# Designing a minibinder against a BolA-like protein

An exposed β-strand poses a particular chemical problem: its backbone offers hydrogen bonds in a fixed geometry, so a partner must align with it while accommodating the surrounding side chains. On this target, a BolA-like protein from Basidiomycota, such a strand lay beside a helix, amid histidines, charged groups and hydrophobic residues.

Target sequence: MSDSAAASGSGSITASIKHKLTSSLQPTKLEVRNDSAKHAHHAAMVAQGGGSGETHFFVEITSPAFEGKTQIARHRQINTLLSDEFDRGLHALSIRARTPAEQAKAEAAAVP

Starting binder, 80 residues: QEEIEEIEVEIEGYPEDMSRYELAERPEMKELWKRLVANRMYRVRVGGNVYTVVVEKDKNGNVVFVYIYSEKEGWVIFKQ

The two are predicted to dock like this:
């Protein structure tokens, strides 16, 4: 529940990522996880952010917009969509980007 | 596409378990990024680890993003 206390309104990087990816890619699955606490010891992050806490994210996204695209092309597409967030302090973004067919296959493989 | 160029980088005292997040901060890697051709895939060896790397540059030639792939963890994008 700590994220609601840190955000005094709209404009958090977390909320912005969710909004832009939903609007642009119409995902069937979207998870946005703030991993910044795992990287708090990096000197560049301490000097740069101070109190931001929104520098490192993991995104899991399933979208038909990725059909026919390589992983690097999917990552480039997301990078372009999130250019403002990178300018505002987003430093590192790890992405699991799947088509619905790829997601269905991965879920089938996870069932014992 | 053409053959992927292999590049070896030496980092003094490199631990084999250095994360890509720490690796991307190393001056040796930042100097390498400047020399790479934008949007071309490179295979970069550091110690016993091999990564696939792509850099993006702005219109002035400054590196703005680095994409780093490892088989263990997939792709990550770093803002430069």
């Amino acid at each position: 529940m700590s994220d609601s206390a840190a955000a005094s309104g709209s404009g958090s990087i977390t909320a912005s990522i969710k909004h832009k990816l939903t609007s642009s890619l119409q995902p069937t699955k979207l998870e946005v996880r703030n991993d910044s606490a795992k990287h708090a010891h990096h000197a560049a992050m301490v000097a740069q952010g101070g109190g931001s806490g929104e520098t490192h994210f993991f995104v899991e996204i399933t979208s038909p917009a990725f059909e026919g695209k390589t992983q690097i092309a999917r990552h480039r597409q997301i990078n372009t969509l999130l250019s403002d967030e990178f300018d505002r302090g987003l430093h590192a973004l790890s992405i699991r980007a799947r088509t619905p067919a790829e997601q269905a296959k991965a879920e089938a493989a996870a069932v014992p | 596409q053409e053959e992927i160029e292999e590049i070896e980088v030496e980092i003094e005292g490199y631990p084999e378990d250095m994360s890509r997040y720490e690796l991307a901060e190393r001056p040796e890697m930042k100097e390498l990024w400047k020399r790479l051709v934008a949007n071309r895939m490179y295979r970069v060896r550091v110690g016993g680890n091999v990564y696939t790397v792509v850099v993006e540059k702005d219109k002035n030639g400054n590196v703005v993003f680095v994409y780093i792939y490892s088989e263990k963890e997939g792709w990550v994008i770093f803002k430069q």

The structures and binding outcomes described here came from computational prediction, not from measurement.

In the starting model, the binder's fifth strand paired with the target's, Ile77 and Lys79 making backbone hydrogen bonds to target Leu93 and His91. Neighbouring binder strands faced the target helix carrying Ile72, His75, Arg76 and Asn79, while the binder's first helix approached target His39 and His56. A script chose the mutations, all in the binder, and each variant was compared with the current lead, initially the starting design.

## 1. M41S and F65M

Binder Met41, in a loop, grazed target Ile72, while Phe65, in the fourth strand, rested against target Asn79 and Phe86. Predicted affinity was lower with the two mutations. Ser41 made no lasting contact, Met65 kept both partners, and binder Ile77 lost its contact with target Asn79. A flexible thioether may have filled the space less well than a ring, although shortening residue 41 could also have contributed.

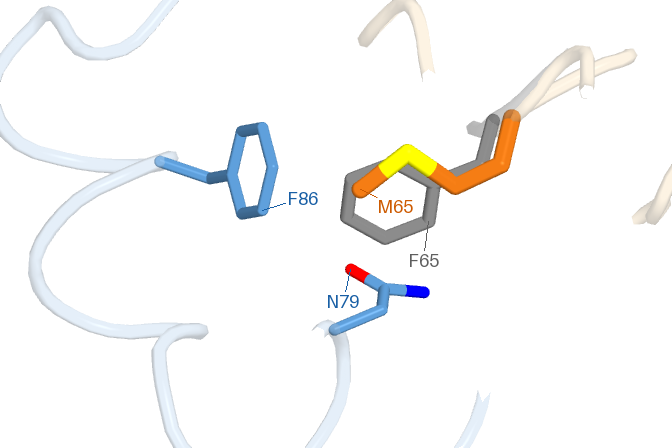
F65M beside target Asn79 and Phe86, with the old side chain gray, the new one orange and target residues blue. Each close-up shows one of several predicted models, with close polar atoms joined by dashes; the text counts only contacts that most of the models share.

## 2. F78K

Phe78, in the binder's fifth strand, lay against target Ala92. The lysine variant was a much poorer predicted binder. Lys78 instead touched and hydrogen-bonded to target His91, while binder Lys79 lost its packing against that histidine. The new polar interaction apparently could not compensate for removing a nonpolar cover from the alanine.

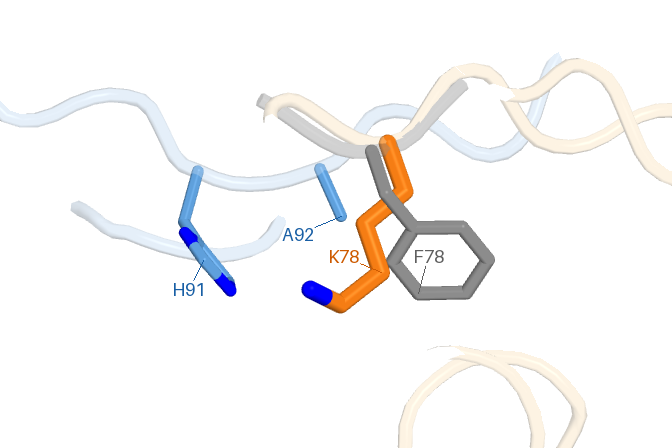
F78K with target His91 and Ala92.

## 3. V9A

Val9, in the binder's first strand, had no persistent contact with the target. Shortening it left predicted affinity essentially unchanged. Ala9 also lay outside the interface, and the starting design remained the current lead.

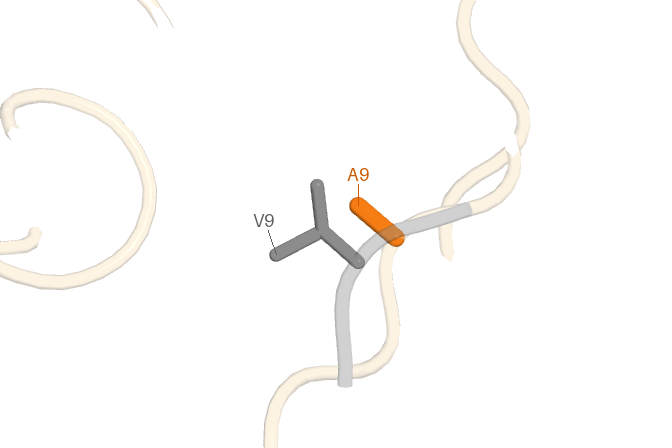
V9A, with no target residue near enough to draw.

## 4. E56D and K79P

Glu56, in the binder's third strand, formed a salt bridge with target Arg76. Binder Lys79 touched target Phe86 and His91, pairing with the latter's backbone. This variant was inferior by the score. Asp56 kept the salt bridge and Pro79 kept the packing, but the backbone hydrogen bond disappeared. Proline has no amide hydrogen to donate, making weakened strand pairing a plausible cause, although the mutations were not separated.

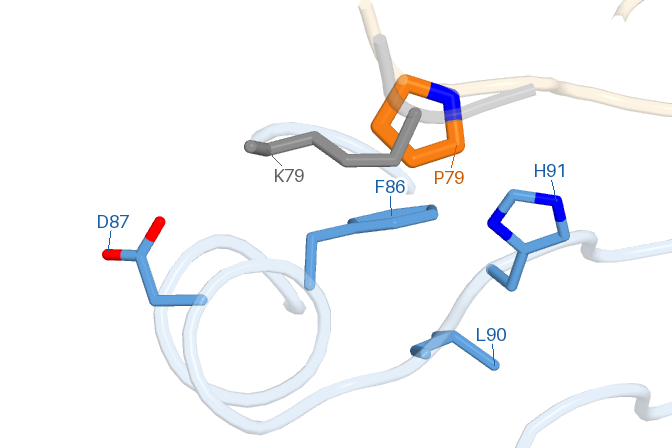
K79P with target Phe86, Asp87, Leu90 and His91.

## 5. D17N and V50T

Neither binder Asp17, in a loop, nor Val50, in the third strand, engaged the target. The variant scored about level with the current lead and was not kept. Both replacements preserved side-chain shape, and neither reached the target.

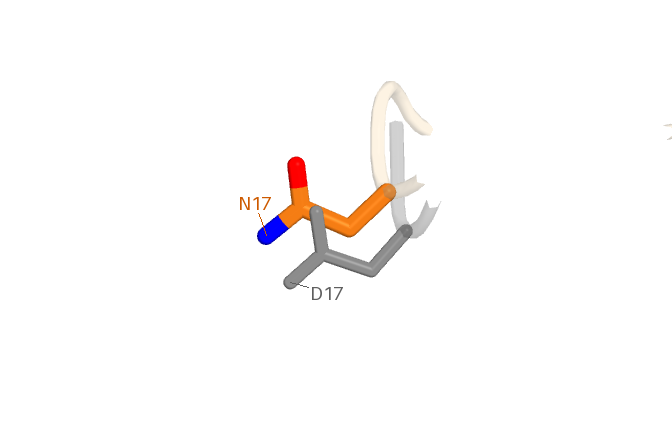
D17N, with no target residue within drawing range.

## 6. V76F

Val76, in the binder's pairing strand, sat against target Ser94. With phenylalanine there, predicted affinity was far lower. The ring only brushed target Leu93 and Ser94. Binder Ile77 gained a contact with target Ile95, but Lys79 no longer packed against target His91. Valine's compact, β-branched side chain favors strands, and the bulkier ring may have disturbed how the two strands lay together.

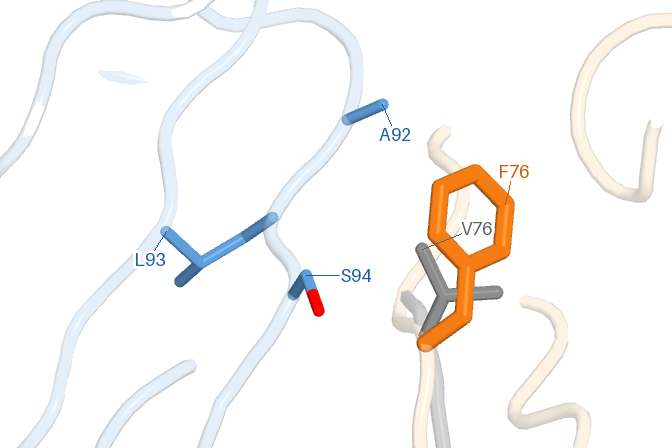
V76F opposite target Ala92, Leu93 and Ser94.

## 7. V37I and G48K

Binder Val37 and Gly48 occupied loops without regular target contacts. The double mutant was a comparable predicted binder, so the current lead stood. Neither new side chain joined the interface, and added packing between binder Glu56 and target Arg76 brought no evident benefit.

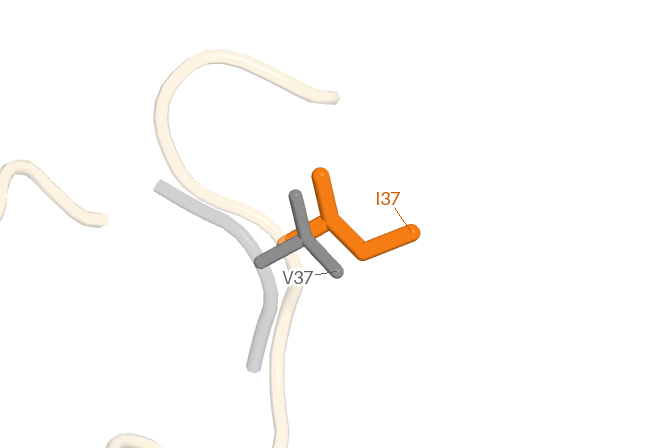
V37I, with no target residue close enough to show.

## 8. N39W and F65V

Binder Asn39, in a loop, lightly touched target Arg76, and Phe65 lay against target Asn79 and Phe86. Predicted affinity was much lower, and no reliable bound arrangement emerged, so new contacts could not be assigned. Tryptophan may have crowded the interface edge, valine may have left a gap where the ring had been, or both.

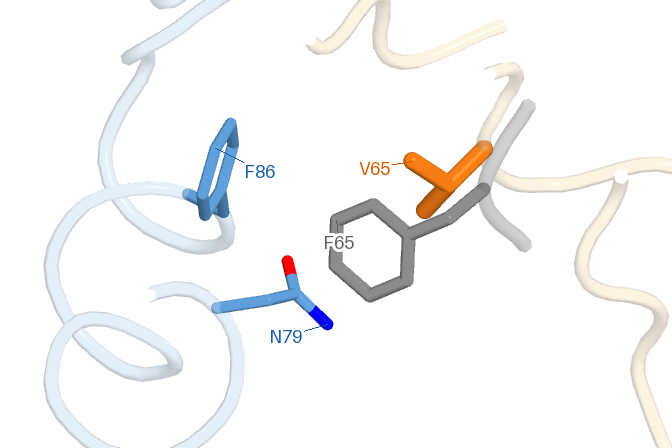
F65V near target Asn79 and Phe86.

## 9. P15S and D17N

These mutations altered a binder loop in which neither Pro15 nor Asp17 held a target contact. The score showed little difference, and neither was retained. Ser15 and Asn17 also stayed clear of the target, suggesting that the interface was insensitive to these changes in loop rigidity and charge.

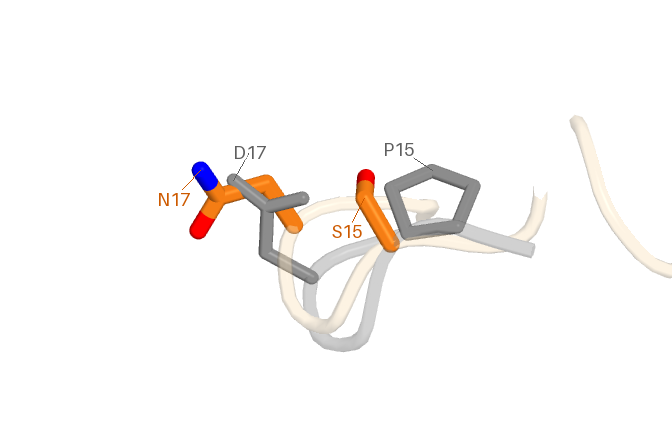
P15S and D17N, with no target residue near enough to appear.

## 10. Y21F and I77L

Tyr21, in the binder's first helix, contacted target His39, His56 and Ala92. Binder Ile77 lay against target His75, Asn79 and Leu93. The result was a poorer predicted binder. Phe21 kept all three contacts. Leu77 preserved the backbone bond to Leu93, but its side chain now met target Asn79 and Phe86, leaving His75 and Leu93. Moving the side-chain branch outward may have spoiled the fit, though loss of the tyrosine hydroxyl could not be excluded.

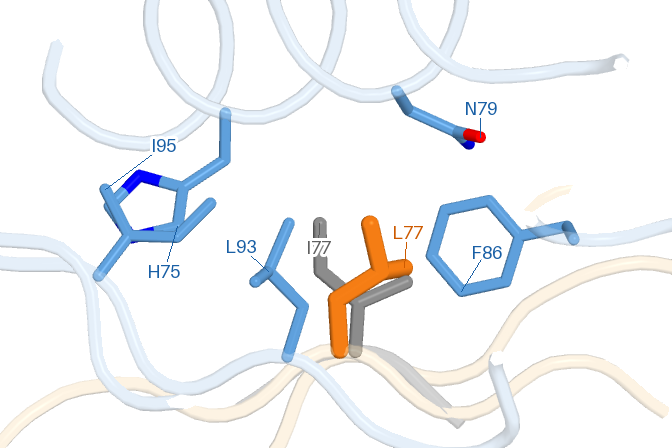
I77L among target His75, Asn79, Phe86, Leu93 and Ile95.

## 11. Y21Q and I77W

Here binder Tyr21, beside target His39, His56 and Ala92, became a flexible amide, while Ile77, between the target's helix and strand, became a large indole. The variant was greatly inferior by the score, and its placement on the target was uncertain. Losing the aromatic surface at 21 or overfilling the space at 77 could each have disrupted docking.

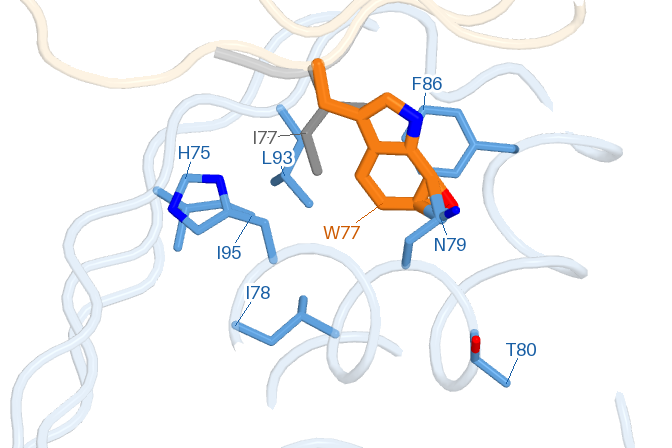
I77W amid target His75, Asn79, Phe86, Leu93 and Ile95.

## 12. E56R

This mutation reversed the charge of binder Glu56, the salt-bridge partner of target Arg76. Predicted affinity was higher, and the variant became the current lead. Although Arg56 lay near the like-charged Arg76, it hydrogen-bonded to target Asn79, and binder Tyr67 gained packing against that same asparagine. These interactions perhaps outweighed the lost ion pair, since water screens exposed charges and exposed salt bridges often contribute little.

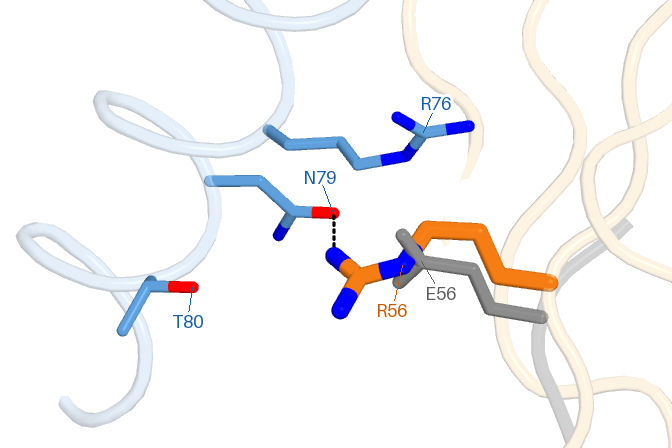
E56R beside target Arg76, Asn79 and Thr80.

## 13. N39G

Binder Asn39 made only glancing contact with target Arg76. Removing its side chain left a similar predicted binder, and the mutation was not carried forward. Gly39 still skimmed the arginine, suggesting that the amide had added little.

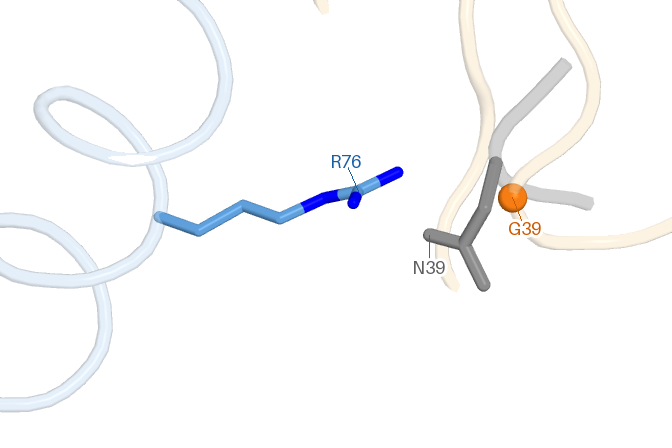
N39G near target Arg76.

## 14. Y67H and I77N

Tyr67, in the binder's fourth strand, covered target Ile72, His75, Arg76 and Asn79 and hydrogen-bonded to the last. Binder Ile77 now touched target His75, Asn79 and Phe86. Predicted affinity dropped far lower. His67 merely grazed Asn79, while Asn77 hydrogen-bonded to it and kept the strand pairing but lost His75 and Phe86. Binder Met41 and Arg56 also lost their respective interactions with target Ile72 and Asn79. Together, the more polar replacements probably stripped away too much nonpolar packing.

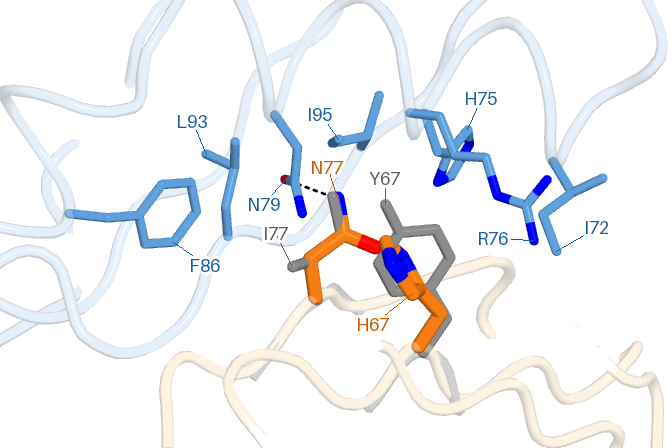
I77N and Y67H with target Ile72, His75, Arg76, Asn79 and Phe86.

## 15. I4P and I68L

Neither binder Ile4, near the amino terminus, nor Ile68, in the fourth strand, had a sustained target contact. The variant proved superior by the score and replaced the current lead. Both positions remained outside the interface, but binder Arg20 gained a hydrogen bond to target Ser94, and binder Trp75 gained packing against target Gln71 and a backbone hydrogen bond to Ser94. One or both mutations may have acted indirectly, by adjusting the binder's fold.

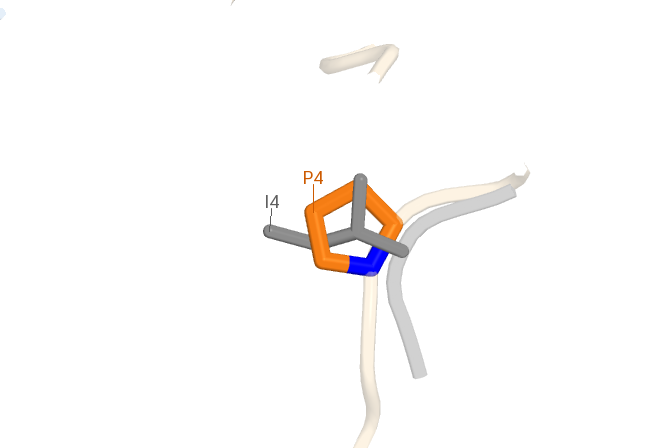
I4P, with no target residue close enough to draw.

## 16. E22H and I77W

Glu22, in the binder's first helix, brushed target His42, while binder Ile77 nestled among target His75, Asn79, Phe86 and Ile95. This was a far poorer predicted binder, for which no dependable complex was obtained. Tryptophan at 77 had now accompanied that result with two different partner mutations, suggesting steric crowding, though it was never tested alone.

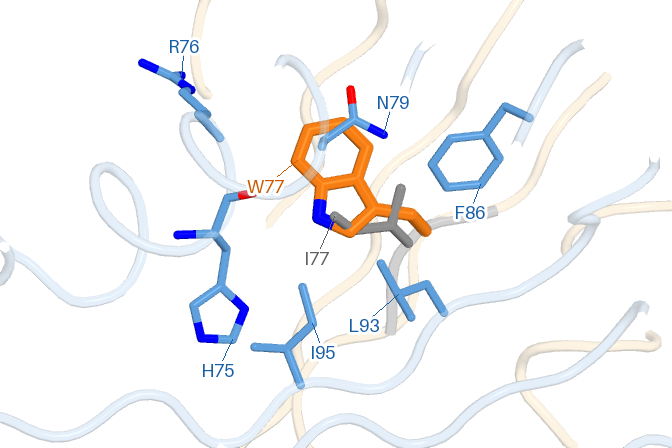
I77W surrounded by target His75, Asn79, Phe86, Leu93 and Ile95.

## 17. R20L and E73D

Arg20, in the binder's first helix, hydrogen-bonded to target Ser94, whereas Glu73, in the fifth strand, had no stable target partner. Predicted affinity was higher, and both mutations entered the current lead. Leu20 did not engage the target, and Asp73 only skimmed Ser94. Hydrogen bonds from binder Glu25 to target His91 and from the binder's Trp75 backbone to Ser94 also vanished. The contacts did not explain the gain.

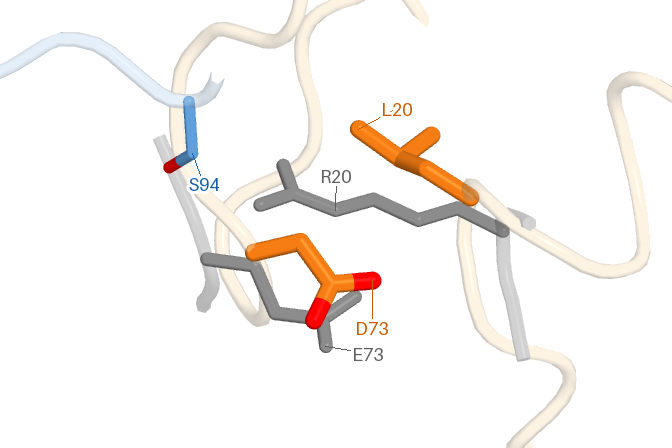
R20L and E73D near target Ser94.

## 18. R56M and V76T

Binder Arg56 hydrogen-bonded to target Asn79 near Arg76, and binder Val76 rested on target Ser94. By the score, the variant was inferior. Met56 lost the hydrogen bond and scarcely reached Arg76. Thr76 kept its packing and hydrogen-bonded to Ser94, while binder Tyr21 and Asn39 gained hydrogen bonds to target Ser94 and Arg76, respectively. These apparently did not repay losing the Asn79 interaction, making position 76 more polar, or both.

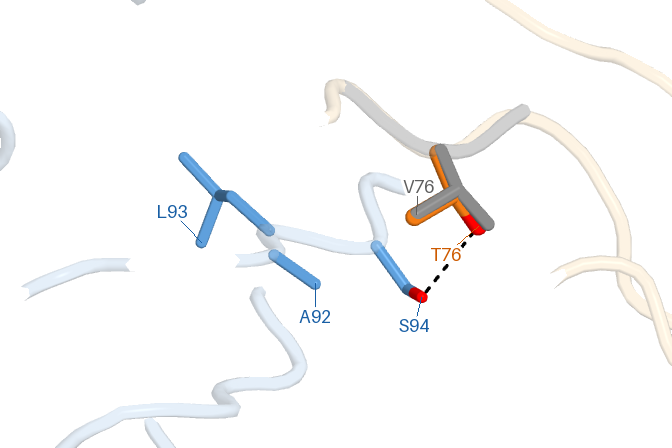
V76T opposite target Ala92, Leu93 and Ser94.

## 19. E25D and I77L

Glu25, in the binder's first helix, lay against target His42, and binder Ile77 contacted target His75, Asn79, Phe86 and Ile95. The pair gave a poorer predicted binder. The shorter Asp25 only brushed target His42, Ala43 and Ala44. Leu77 kept its backbone bond but lost His75 and Ile95. As in variant 10, leucine seemed to fit less completely, although the shortened acid may have shared responsibility.

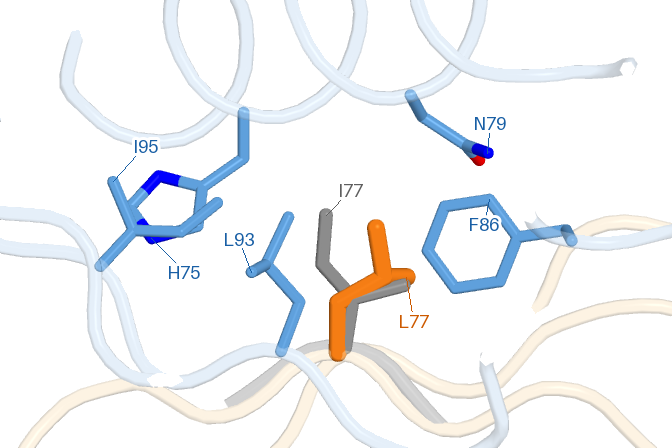
I77L with target His75, Asn79, Phe86, Leu93 and Ile95.

## What the target wanted from a binder

The best design was variant 17, carrying I4P, R20L, E56R, I68L and E73D. It was a far better predicted binder than the starting design, and its interface was modelled with confidence.

Final sequence: QEEPEEIEVEIEGYPEDMSLYELAERPEMKELWKRLVANRMYRVRVGGNVYTVVVRKDKNGNVVFVYLYSEKDGWVIFKQ

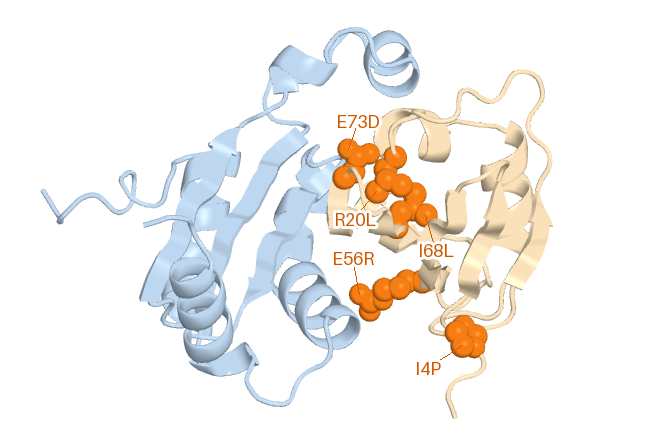
The final complex, with the target pale blue, the binder pale orange and side chains that differ from the start as orange spheres.

The predictions favored an intact pairing strand, with binder Trp75, Ile77 and Lys79 bonded through their backbones to target Ile95, Leu93 and His91. Along it, they preferred compact valine at 76 against target Ser94, nonpolar phenylalanine at 78 over target Ala92, and isoleucine at 77 between the target's helix and strand. Binder Trp75 also covered target Gln71, Ile72 and His75, while Lys79 formed a salt bridge with target Asp87.

Around this strand, the favored design kept aromatic binder residues: Tyr21 against target His39, His56 and Ala92, Phe65 against target Asn79 and Phe86, and Tyr67 along the target helix. At binder position 56, arginine hydrogen-bonded to target Asn79 was preferred to glutamate paired with target Arg76.

The clearest changes to avoid were phenylalanine at binder position 76 and lysine at 78, each tested alone. With less certainty, because the mutations came in pairs, the predictions also disfavored proline at 79, leucine, asparagine or tryptophan at 77, and replacing the aromatics at 21, 65 and 67. Overall, they favored close side-chain fit around a paired backbone above simply adding hydrogen bonds.